Mutating a minibinder against a Collimonas HpaD domain protein

The starting design is a 90-residue helical minibinder that lays its first two helices across an HpaD domain protein from Collimonas. All structures here are predicted, and every verdict on binding is computed from them rather than measured.

Target sequence: MNKLSHSSSAGTSLDSSIKKQTVTEEQKNFLIQIAVLLGIPASRYTELIAPKAFSGPSGFDCRLHLLDAQCSVFPEVALPLSANELMGPEVGQLLEIQRKLLTEFGWYLGVSAEGLLQLSSIAWIDEVDEIVKTLDLMNAVGAMAVQQLLDSAKPNP

Starting binder sequence: MNEKVKKKVKEFKNESQKISIKLTLGNMDVEDKDLKKEIESVYLDYLKLLAEIAAYENGEDIDEKELEKKIEDMEKRLKKLYKKVEEALS

In silico complex, binder last:
């Protein structure tokens, strides 16, 4: 009804209880639908719910973070590049890559729980097919980004 | 892990992400070479601080007082840098 009243950004979801929420049956079924399309075997479904990382098409660790009590996720793909090992010469190229990620895909570079550079979506996604396509694209774009960063670290690229 | 520090870390990650995105977008239009170098230097330090936060959240023995000081310093650096970028583009 009122388009401007009470519209909340994704950031306001952080004002609820700090307590860990129980994953609902609807959320479990949502994650299973995604897992089926990704080809994840049924023996590993509990890992998605946890959530644990699973291997994507490029061999990168992927995670799906559920939004509180909703059938929606923030997809993440960790790149095999340690943030602690970044040097000055690489940073200019890293900012160029982040700019393209932001403007072309709505993604940004963050740091994973393991200290690796990671692709993250700014917005949550609630469509199973779109989540799968996003993970596939993040893996492909991530592989290109890793190669570009490795090439920029060489003395004679 | 101290609950006060956990909350401060979470708030920092959320707010610094917003500023980092704005700095990345602003950097594409900045022509001042010294300002670009400053953005790169701060961004590198920021990513390394995020890695230290990840280690802290994984239970590594990180000095909480030093982490809080690094967070507070980075917050000031990001805000000051953002103002410089806004002024350069205005």
């Amino acid at each position: 009804m009122n388009k401007l009243s009470h519209s909340s950004s994704a950031g306001t979801s952080l004002d609820s209880s700090i307590k860990k929420q129980t994953v609902t049956e609807e959320q479990k079924n949502f994650l299973i639908q995604i897992a089926v399309l990704l080809g994840i075997p049924a023996s590993r479904y509990t890992e998605l719910i946890a959530p644990k990382a699973f291997s994507g098409p490029s061999g990168f660790d992927c995670r799906l973070h559920l939004l509180d009590a909703q059938c929606s996720v923030f997809p993440e793909v960790a790149l095999p590049l340690s943030a602690n090992e970044l040097m000055g010469p690489e940073v200019g190229q890293l900012l160029e890559i982040q700019r393209k990620l932001l403007t072309e895909f709505g993604w940004y570079l963050g740091v994973s729980a393991e200290g690796l550079l990671q692709l993250s979506s700014i917005a949550w996604i609630d469509e199973v097919d779109e989540i799968v396509k996003t993970l596939d694209l993040m893996n492909a774009v991530g592989a290109m980004a890793v190669q570009q960063l490795l090439d920029s670290a060489k003395p004679n690229p | 892990m101290n609950e006060k520090v956990k909350k401060k870390v979470k708030e920092f990650k959320n707010e610094s992400q917003k500023i980092s995105i704005k700095l990345t977008l602003g950097n594409m239009d900045v022509e001042d070479k010294d300002l670009k170098k400053e953005i790169e230097s701060v961004y590198l330090d920021y990513l390394k601080l995020l890695a230290e936060i990840a280690a802290y959240e994984n239970g590594e023995d990180i000095d909480e007082k030093e982490l809080e000081k690094k967070i507070e310093d980075m917050e000031k650096r990001l805000k000051k840098l953002y103002k410089k970028v806004e002024e350069a583009l205005s």

On binder helix 1, Gln17 hydrogen-bonds to target Tyr108, while Ile21, Thr24, Leu25 and Met28 cover a patch made of target Gln98, Arg99, Leu102 and Ile122. On helix 2, Glu40, Tyr43, Leu44 and Leu47 meet a largely greasy surface that includes target Leu86, Val91, Leu94 and Leu95. Farther along, Leu50 and Ala54 rest against target Val111 and Ala113. Thr24 and Tyr43 both hydrogen-bond to target Gln98, and Lys48 and Asn58 to the target backbone.

Each round mutates the best design so far, the incumbent. Residues belong to the binder unless I label them as the target's.

Round 1. Leu25Phe is predicted to make the binder more potent than the starting design. The leucine on helix 1 reaches only target Leu102, whereas the ring also lies against target Arg99 and Thr103. Nearby, Asn27 picks up target Leu95 as Glu40 lets it go, and Tyr43 gains target Val91. Broader coverage of the target helix may help, although the gain could equally come from those neighboring adjustments. Phe25 is carried forward.

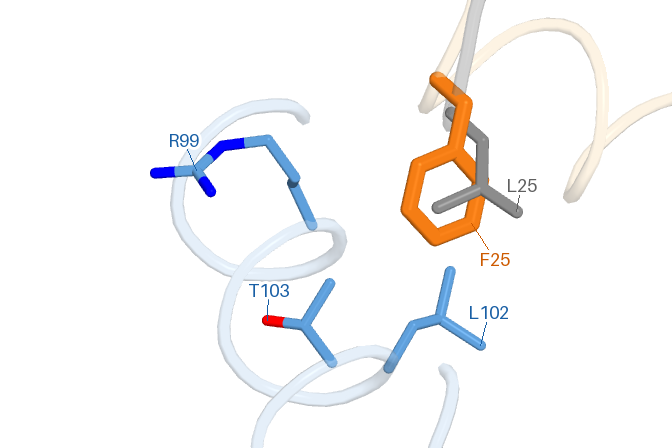
Leu25Phe beside target Arg99, Leu102 and Thr103, with the old side chain in gray, the new one in orange and target residues in blue. Dashes in these pictures mark polar contacts in a single prediction; the description keeps to bonds found in a majority of the models.

Round 2. Gln17Arg+Asn27Tyr is a probable improvement, according to the prediction. Arg17 lies against target Tyr108, as the glutamine did. Tyr27 keeps the asparagine's contact with target Leu95 and extends to target Gly92. Glycine leaves room for a ring to settle close to a helix, and arginine often pairs well with an aromatic face, so either mutation could be responsible. Both go into the incumbent.

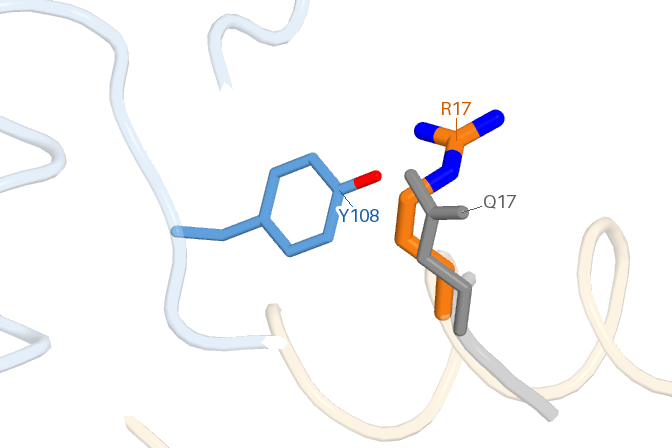
Gln17Arg next to target Tyr108.

Round 3. Glu3Trp+Ala51Trp comes out of the calculation as affinity-preserving. Position 3 has no lasting hold on the target with either residue. On helix 2, Ala51 only grazes the surface, while the tryptophan settles against target Ala83, Asn84 and Gly115. Ser20 gains a hydrogen bond to the backbone of target Leu109, but Lys48 loses target Asn84, Phe25 loses target Arg99 and Thr24 loses target Leu95. The gains and losses may simply cancel, and neither mutation is kept.

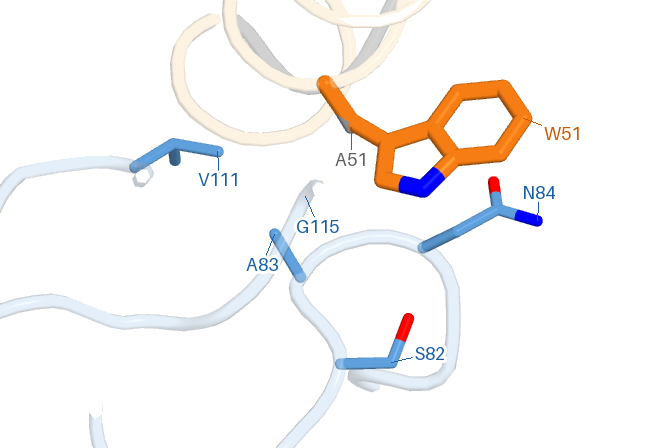
Ala51Trp among target Ser82, Ala83, Asn84, Val111 and Gly115.

Round 4. The Glu3Met+Ile21Phe variant keeps the predicted strength of the incumbent. Position 3 again stays off the target. Ile21 sits against target Leu102 and Ile122, but the larger ring only skims the former and misses the latter. Arg17 takes up target Ile122 instead, and Ser20 hydrogen-bonds to target Gln98, which may compensate. The incumbent stands.

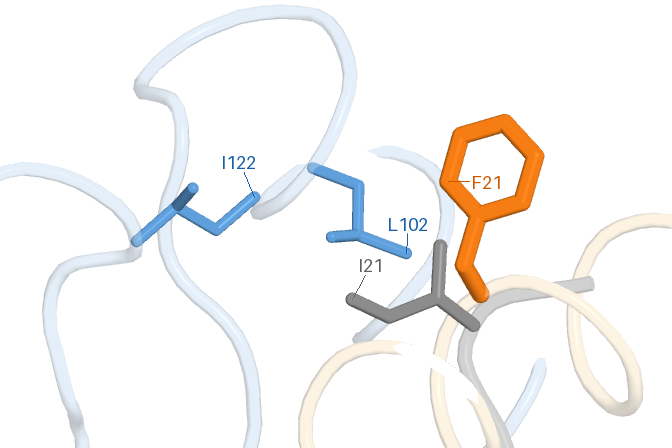
Ile21Phe near target Leu102 and Ile122.

Round 5. Relative to the incumbent, Phe25Ala gives an equivalent binder in the model. Alanine is too short to keep the ring's contacts with target Arg99, Leu102 and Thr103, and nothing replaces them. The contacts don't explain this result, and it cautions against treating the ring as an anchor, at least once Arg17 and Tyr27 are present. Phe25 stays, since a tie doesn't displace the incumbent.

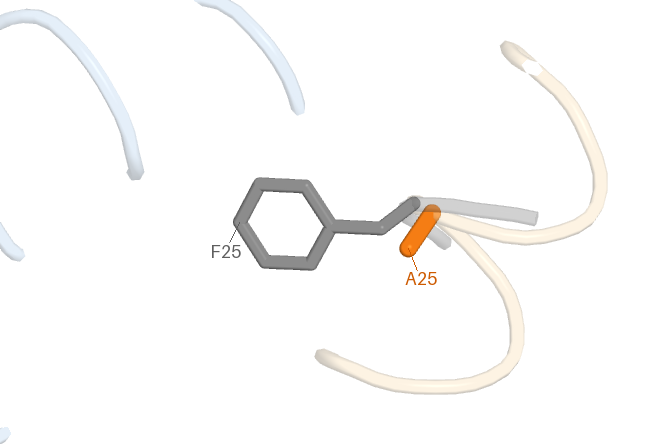
Phe25Ala with the old binder overlaid on the new pose and no target residue near enough to draw.

Round 6. Here's the takeaway for Phe25Asn: predicted binding holds steady. The small polar side chain only brushes target Arg99 and Leu102. Arg17 takes over target Ile122 from Ile21 and hydrogen-bonds to its backbone, while Ser20 bonds to the backbone of target Leu109. Together with the alanine result, this suggests that position 25 is permissive in this background. The mutation is set aside.

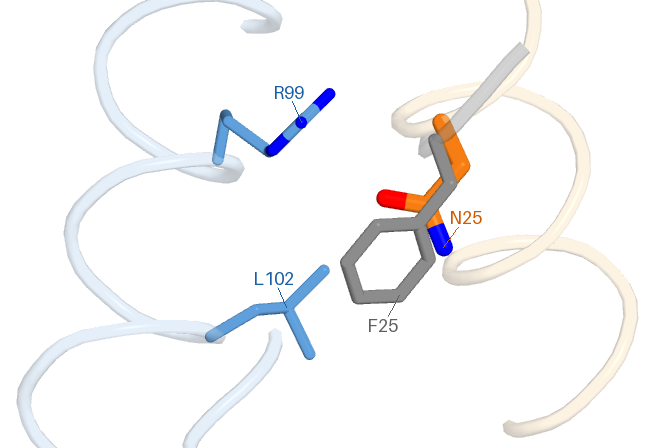
Phe25Asn near target Arg99 and Leu102, with the old binder overlaid on the new pose.

Round 7. Ile39Leu+Ala51Leu is expected to leave the binder less potent than the incumbent. Position 39 on helix 2 only skims target Leu95 with either isomer. Leu51 makes firmer contact with target Asn84 and Gly115 than alanine does, but Lys48 loses target Asn84, Tyr43 loses target Leu94 and Phe25 loses target Thr103. The binder may be seated less well overall. Bulk at 51 is not a sufficient explanation, since tryptophan was tolerated, and neither mutation can be blamed alone. Both are dropped.

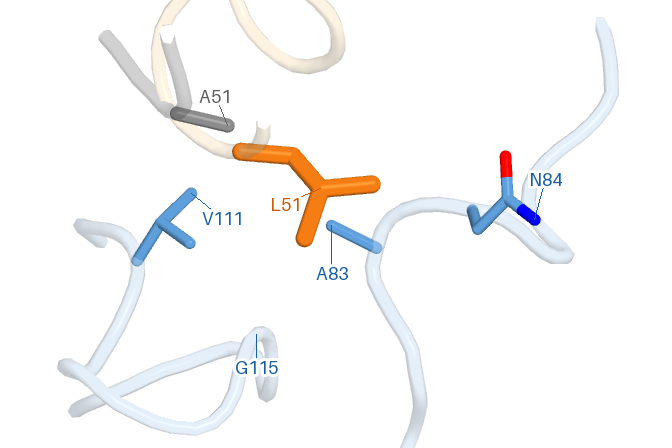
Ala51Leu beside target Ala83, Asn84, Val111 and Gly115.

Round 8. For Leu47Ile, the model points to a probable wash. The leucine, in the middle of helix 2, reaches target Leu117. Isoleucine branches closer to the backbone and meets target Ala83 and Leu86 instead, while Leu44 adds target Met87. It looks like an even trade of hydrophobic partners, and Leu47 remains.

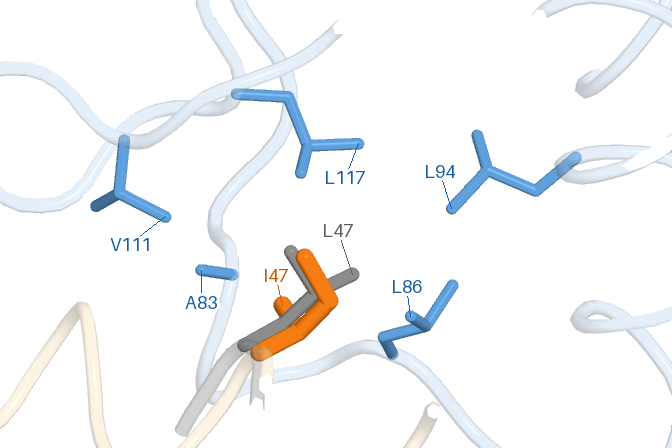
Leu47Ile among target Ala83, Leu86, Leu94, Val111 and Leu117.

Round 9. Ile39Val is classed as affinity-preserving in the prediction. Valine, like isoleucine, makes only glancing contact with target Leu95, so shortening this peripheral side chain probably gives up little. Phe25 also slips off target Thr103, which suggests that losing that contact was not enough to cause the drop in round 7. The incumbent is unchanged.

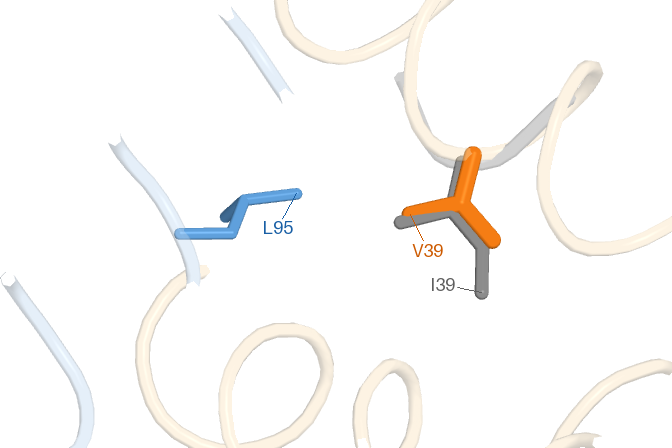
Ile39Val next to target Leu95.

Round 10. With Glu40Asp+Leu47Val, the modelled interaction stays as strong as the incumbent's. The shorter acid on helix 2 retains target Val91 but no longer reaches target Gly92. Val47 behaves like the isoleucine, swapping target Leu117 for target Ala83 and Leu86 while Leu44 gains target Met87. Asn58 loses its hydrogen bond to the backbone of target Ala113 without an evident net cost. Position 47 appears to accept several aliphatic shapes, but neither mutation is adopted.

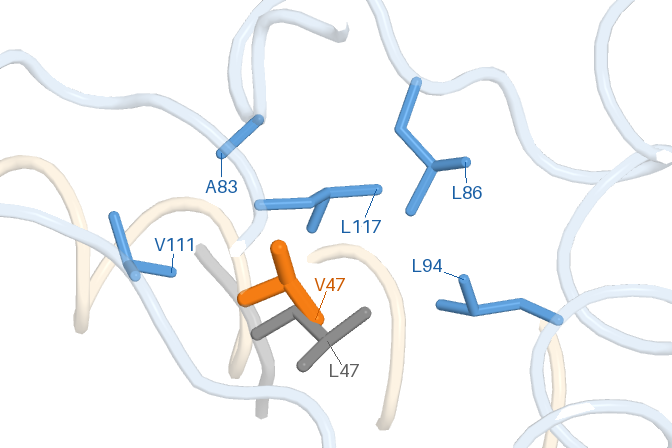
Leu47Val among target Ala83, Leu86, Leu94, Val111 and Leu117.

Round 11. Arg17Lys+Met28Ala yields a binder computed to be on a par with the incumbent. Lysine keeps target Tyr108 and adds target Ile122, including a hydrogen bond to its backbone. Met28 spans target Leu95, Glu96 and Arg99, whereas alanine holds only the arginine, and Thr24 also loses target Leu95. Either long, basic side chain seems to suit position 17, though a gain there could be masking a loss at 28. Arg17 and Met28 stay.

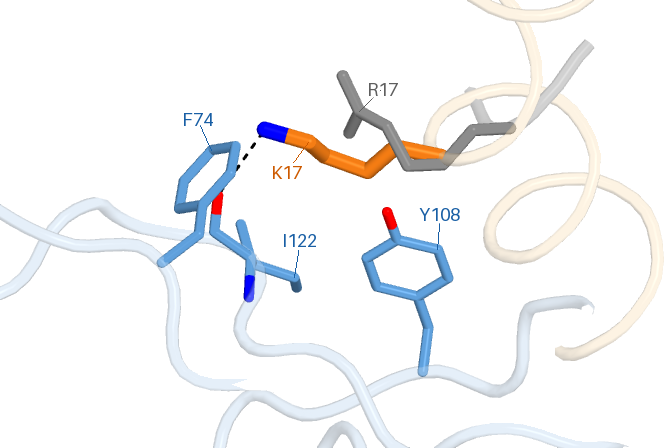
Arg17Lys beside target Phe74, Tyr108 and Ile122.

Round 12. The upshot of Tyr27Phe+Ala54Gly is that predicted binding stays level. Phenylalanine covers target Gly92 and Leu95 just as tyrosine does, suggesting that the hydroxyl is dispensable. Without its methyl group, position 54 largely loses target Ala113. Elsewhere, Leu44 gains target Met87 and Leu47 gains target Val111, while Tyr43 releases target Leu94. The pair is not taken up.

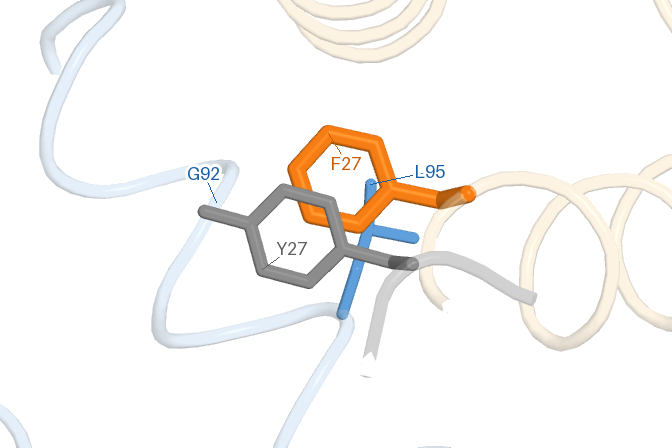
Tyr27Phe against target Gly92 and Leu95.

Round 13. Leu44Phe+Ala54Ser is predicted to lower the binder's potency relative to the incumbent. Phe44 keeps the leucine's partners, target Leu86 and Val91, and adds target Met87 and Gly88. Ser54 stays against target Ala113 and hydrogen-bonds to the backbone of target Ser112. Contacts are only gained, so they don't account for the decline. The ring might fit awkwardly, or the hydroxyl might not repay the cost of shedding water, but this round cannot separate the two. Both are discarded.

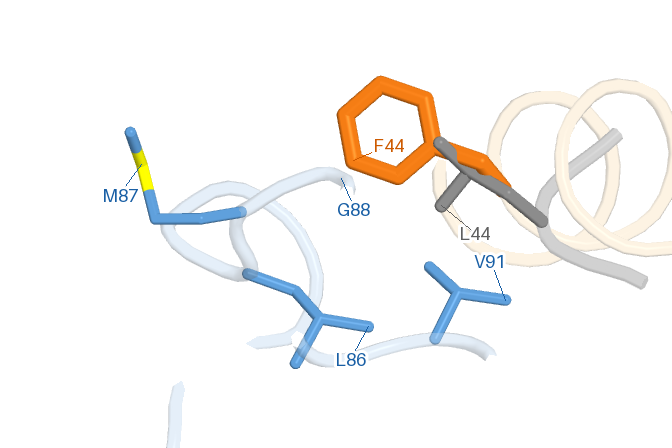
Leu44Phe beside target Leu86, Met87, Gly88 and Val91.

Round 14. Ile21Lys is a likely wash in the calculation. Lysine touches target Leu102 and Ile122 as isoleucine does, presumably using its hydrocarbon stem while the charge stays exposed. Arg17 gains a hydrogen bond to the backbone of target Ile122 and Ser20 meets target Tyr108, while Thr24 loses target Leu95 and Phe25 loses target Arg99. Ile21 is retained.

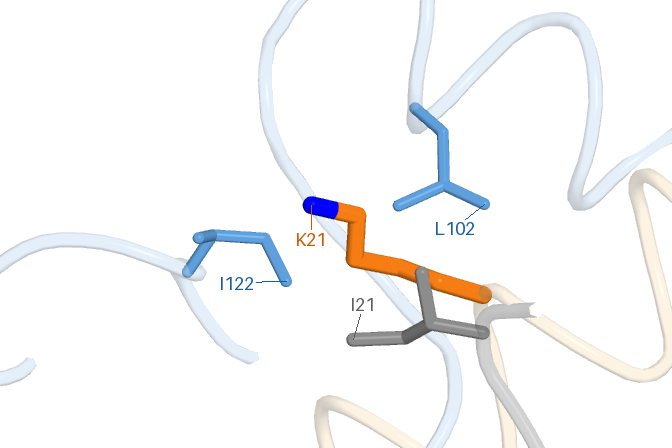
Ile21Lys near target Leu102 and Ile122, with the old binder overlaid on the new pose.

Round 15. Lys6Leu+Glu87Lys registers as neutral for predicted affinity. Position 6 is early in helix 1 and position 87 is on helix 3, and neither has a consistent target contact before or after. Changing charges away from the binding face apparently matters little here. The incumbent carries on.

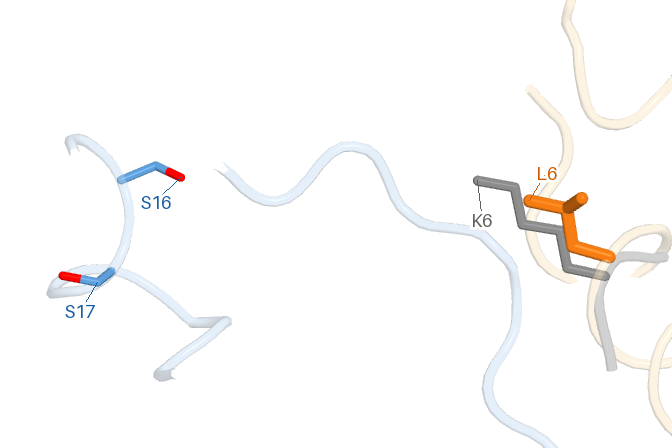
Lys6Leu with target Ser16 and Ser17.

Round 16. The Glu3Met+Lys48Arg variant matches the incumbent in computed strength. Met3 remains clear of the target. On helix 2, Lys48 leans against target Asn84, whereas arginine hydrogen-bonds to the backbone of target Leu86. Meanwhile Ile21 loses target Ile122 and Tyr43 loses target Leu94, which may offset whatever the new bond offers. Neither mutation is kept.

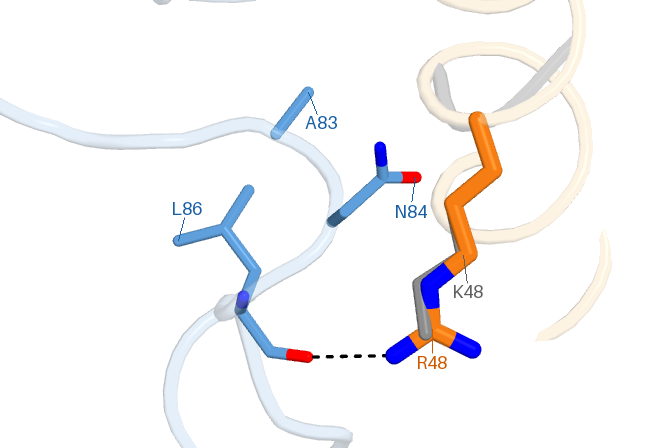
Lys48Arg near target Ala83, Asn84 and Leu86.

Round 17. Compared with the incumbent, Lys6Leu+Met28Glu makes an equally good binder by prediction. Leu6 again has no steady partner. Glu28 keeps target Arg99 but gives up the methionine's contacts with target Leu95 and Glu96, and puts its negative charge close to the latter. Neighboring Asp29 forms a salt bridge with target Arg99, so attraction and repulsion may roughly balance. The incumbent holds.

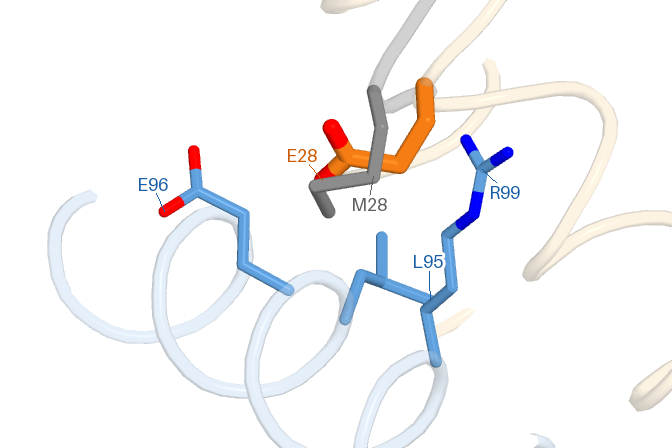
Met28Glu beside target Leu95, Glu96 and Arg99.

The best design overall is the one from round 2, carrying Gln17Arg+Leu25Phe+Asn27Tyr. It is predicted to bind far better than the starting design, and its interface is modelled with confidence.

Final binder sequence: MNEKVKKKVKEFKNESRKISIKLTFGYMDVEDKDLKKEIESVYLDYLKLLAEIAAYENGEDIDEKELEKKIEDMEKRLKKLYKKVEEALS

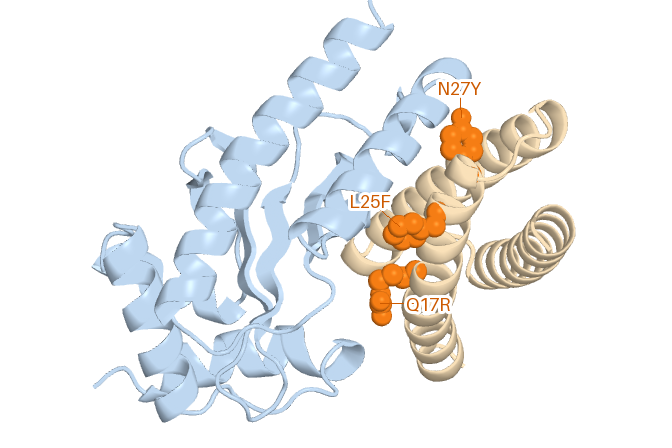
The whole final complex, with the target in pale blue, the binder in pale orange and the side chains that differ from the start as orange spheres.

So what does this target want? The predictions favor two helices covering its hydrophobic surface, with Thr24 and Tyr43 hydrogen-bonding to target Gln98. Those two residues and Leu50 were never mutated, so their importance is inferred from the structure alone.

On helix 1, the models favor a long, basic side chain at 17 against target Tyr108, together with an aromatic ring at 27 over target Gly92 and Leu95. Phenylalanine beats leucine at 25 in the starting background, though alanine and asparagine do about as well once 17 and 27 have changed. Positions 21 and 28 tolerate varied chemistry, including charge.

On helix 2, the favored pattern is leucine at 44 against target Leu86 and Val91, a medium-sized aliphatic residue at 47, and alanine or glycine at 54. The combinations to avoid, as predicted, are Ile39Leu+Ala51Leu and Leu44Phe+Ala54Ser, both of which fare worse despite making new contacts. Mutations away from the interface, at 3, 6 and 87, bring no predicted benefit in the pairings tried.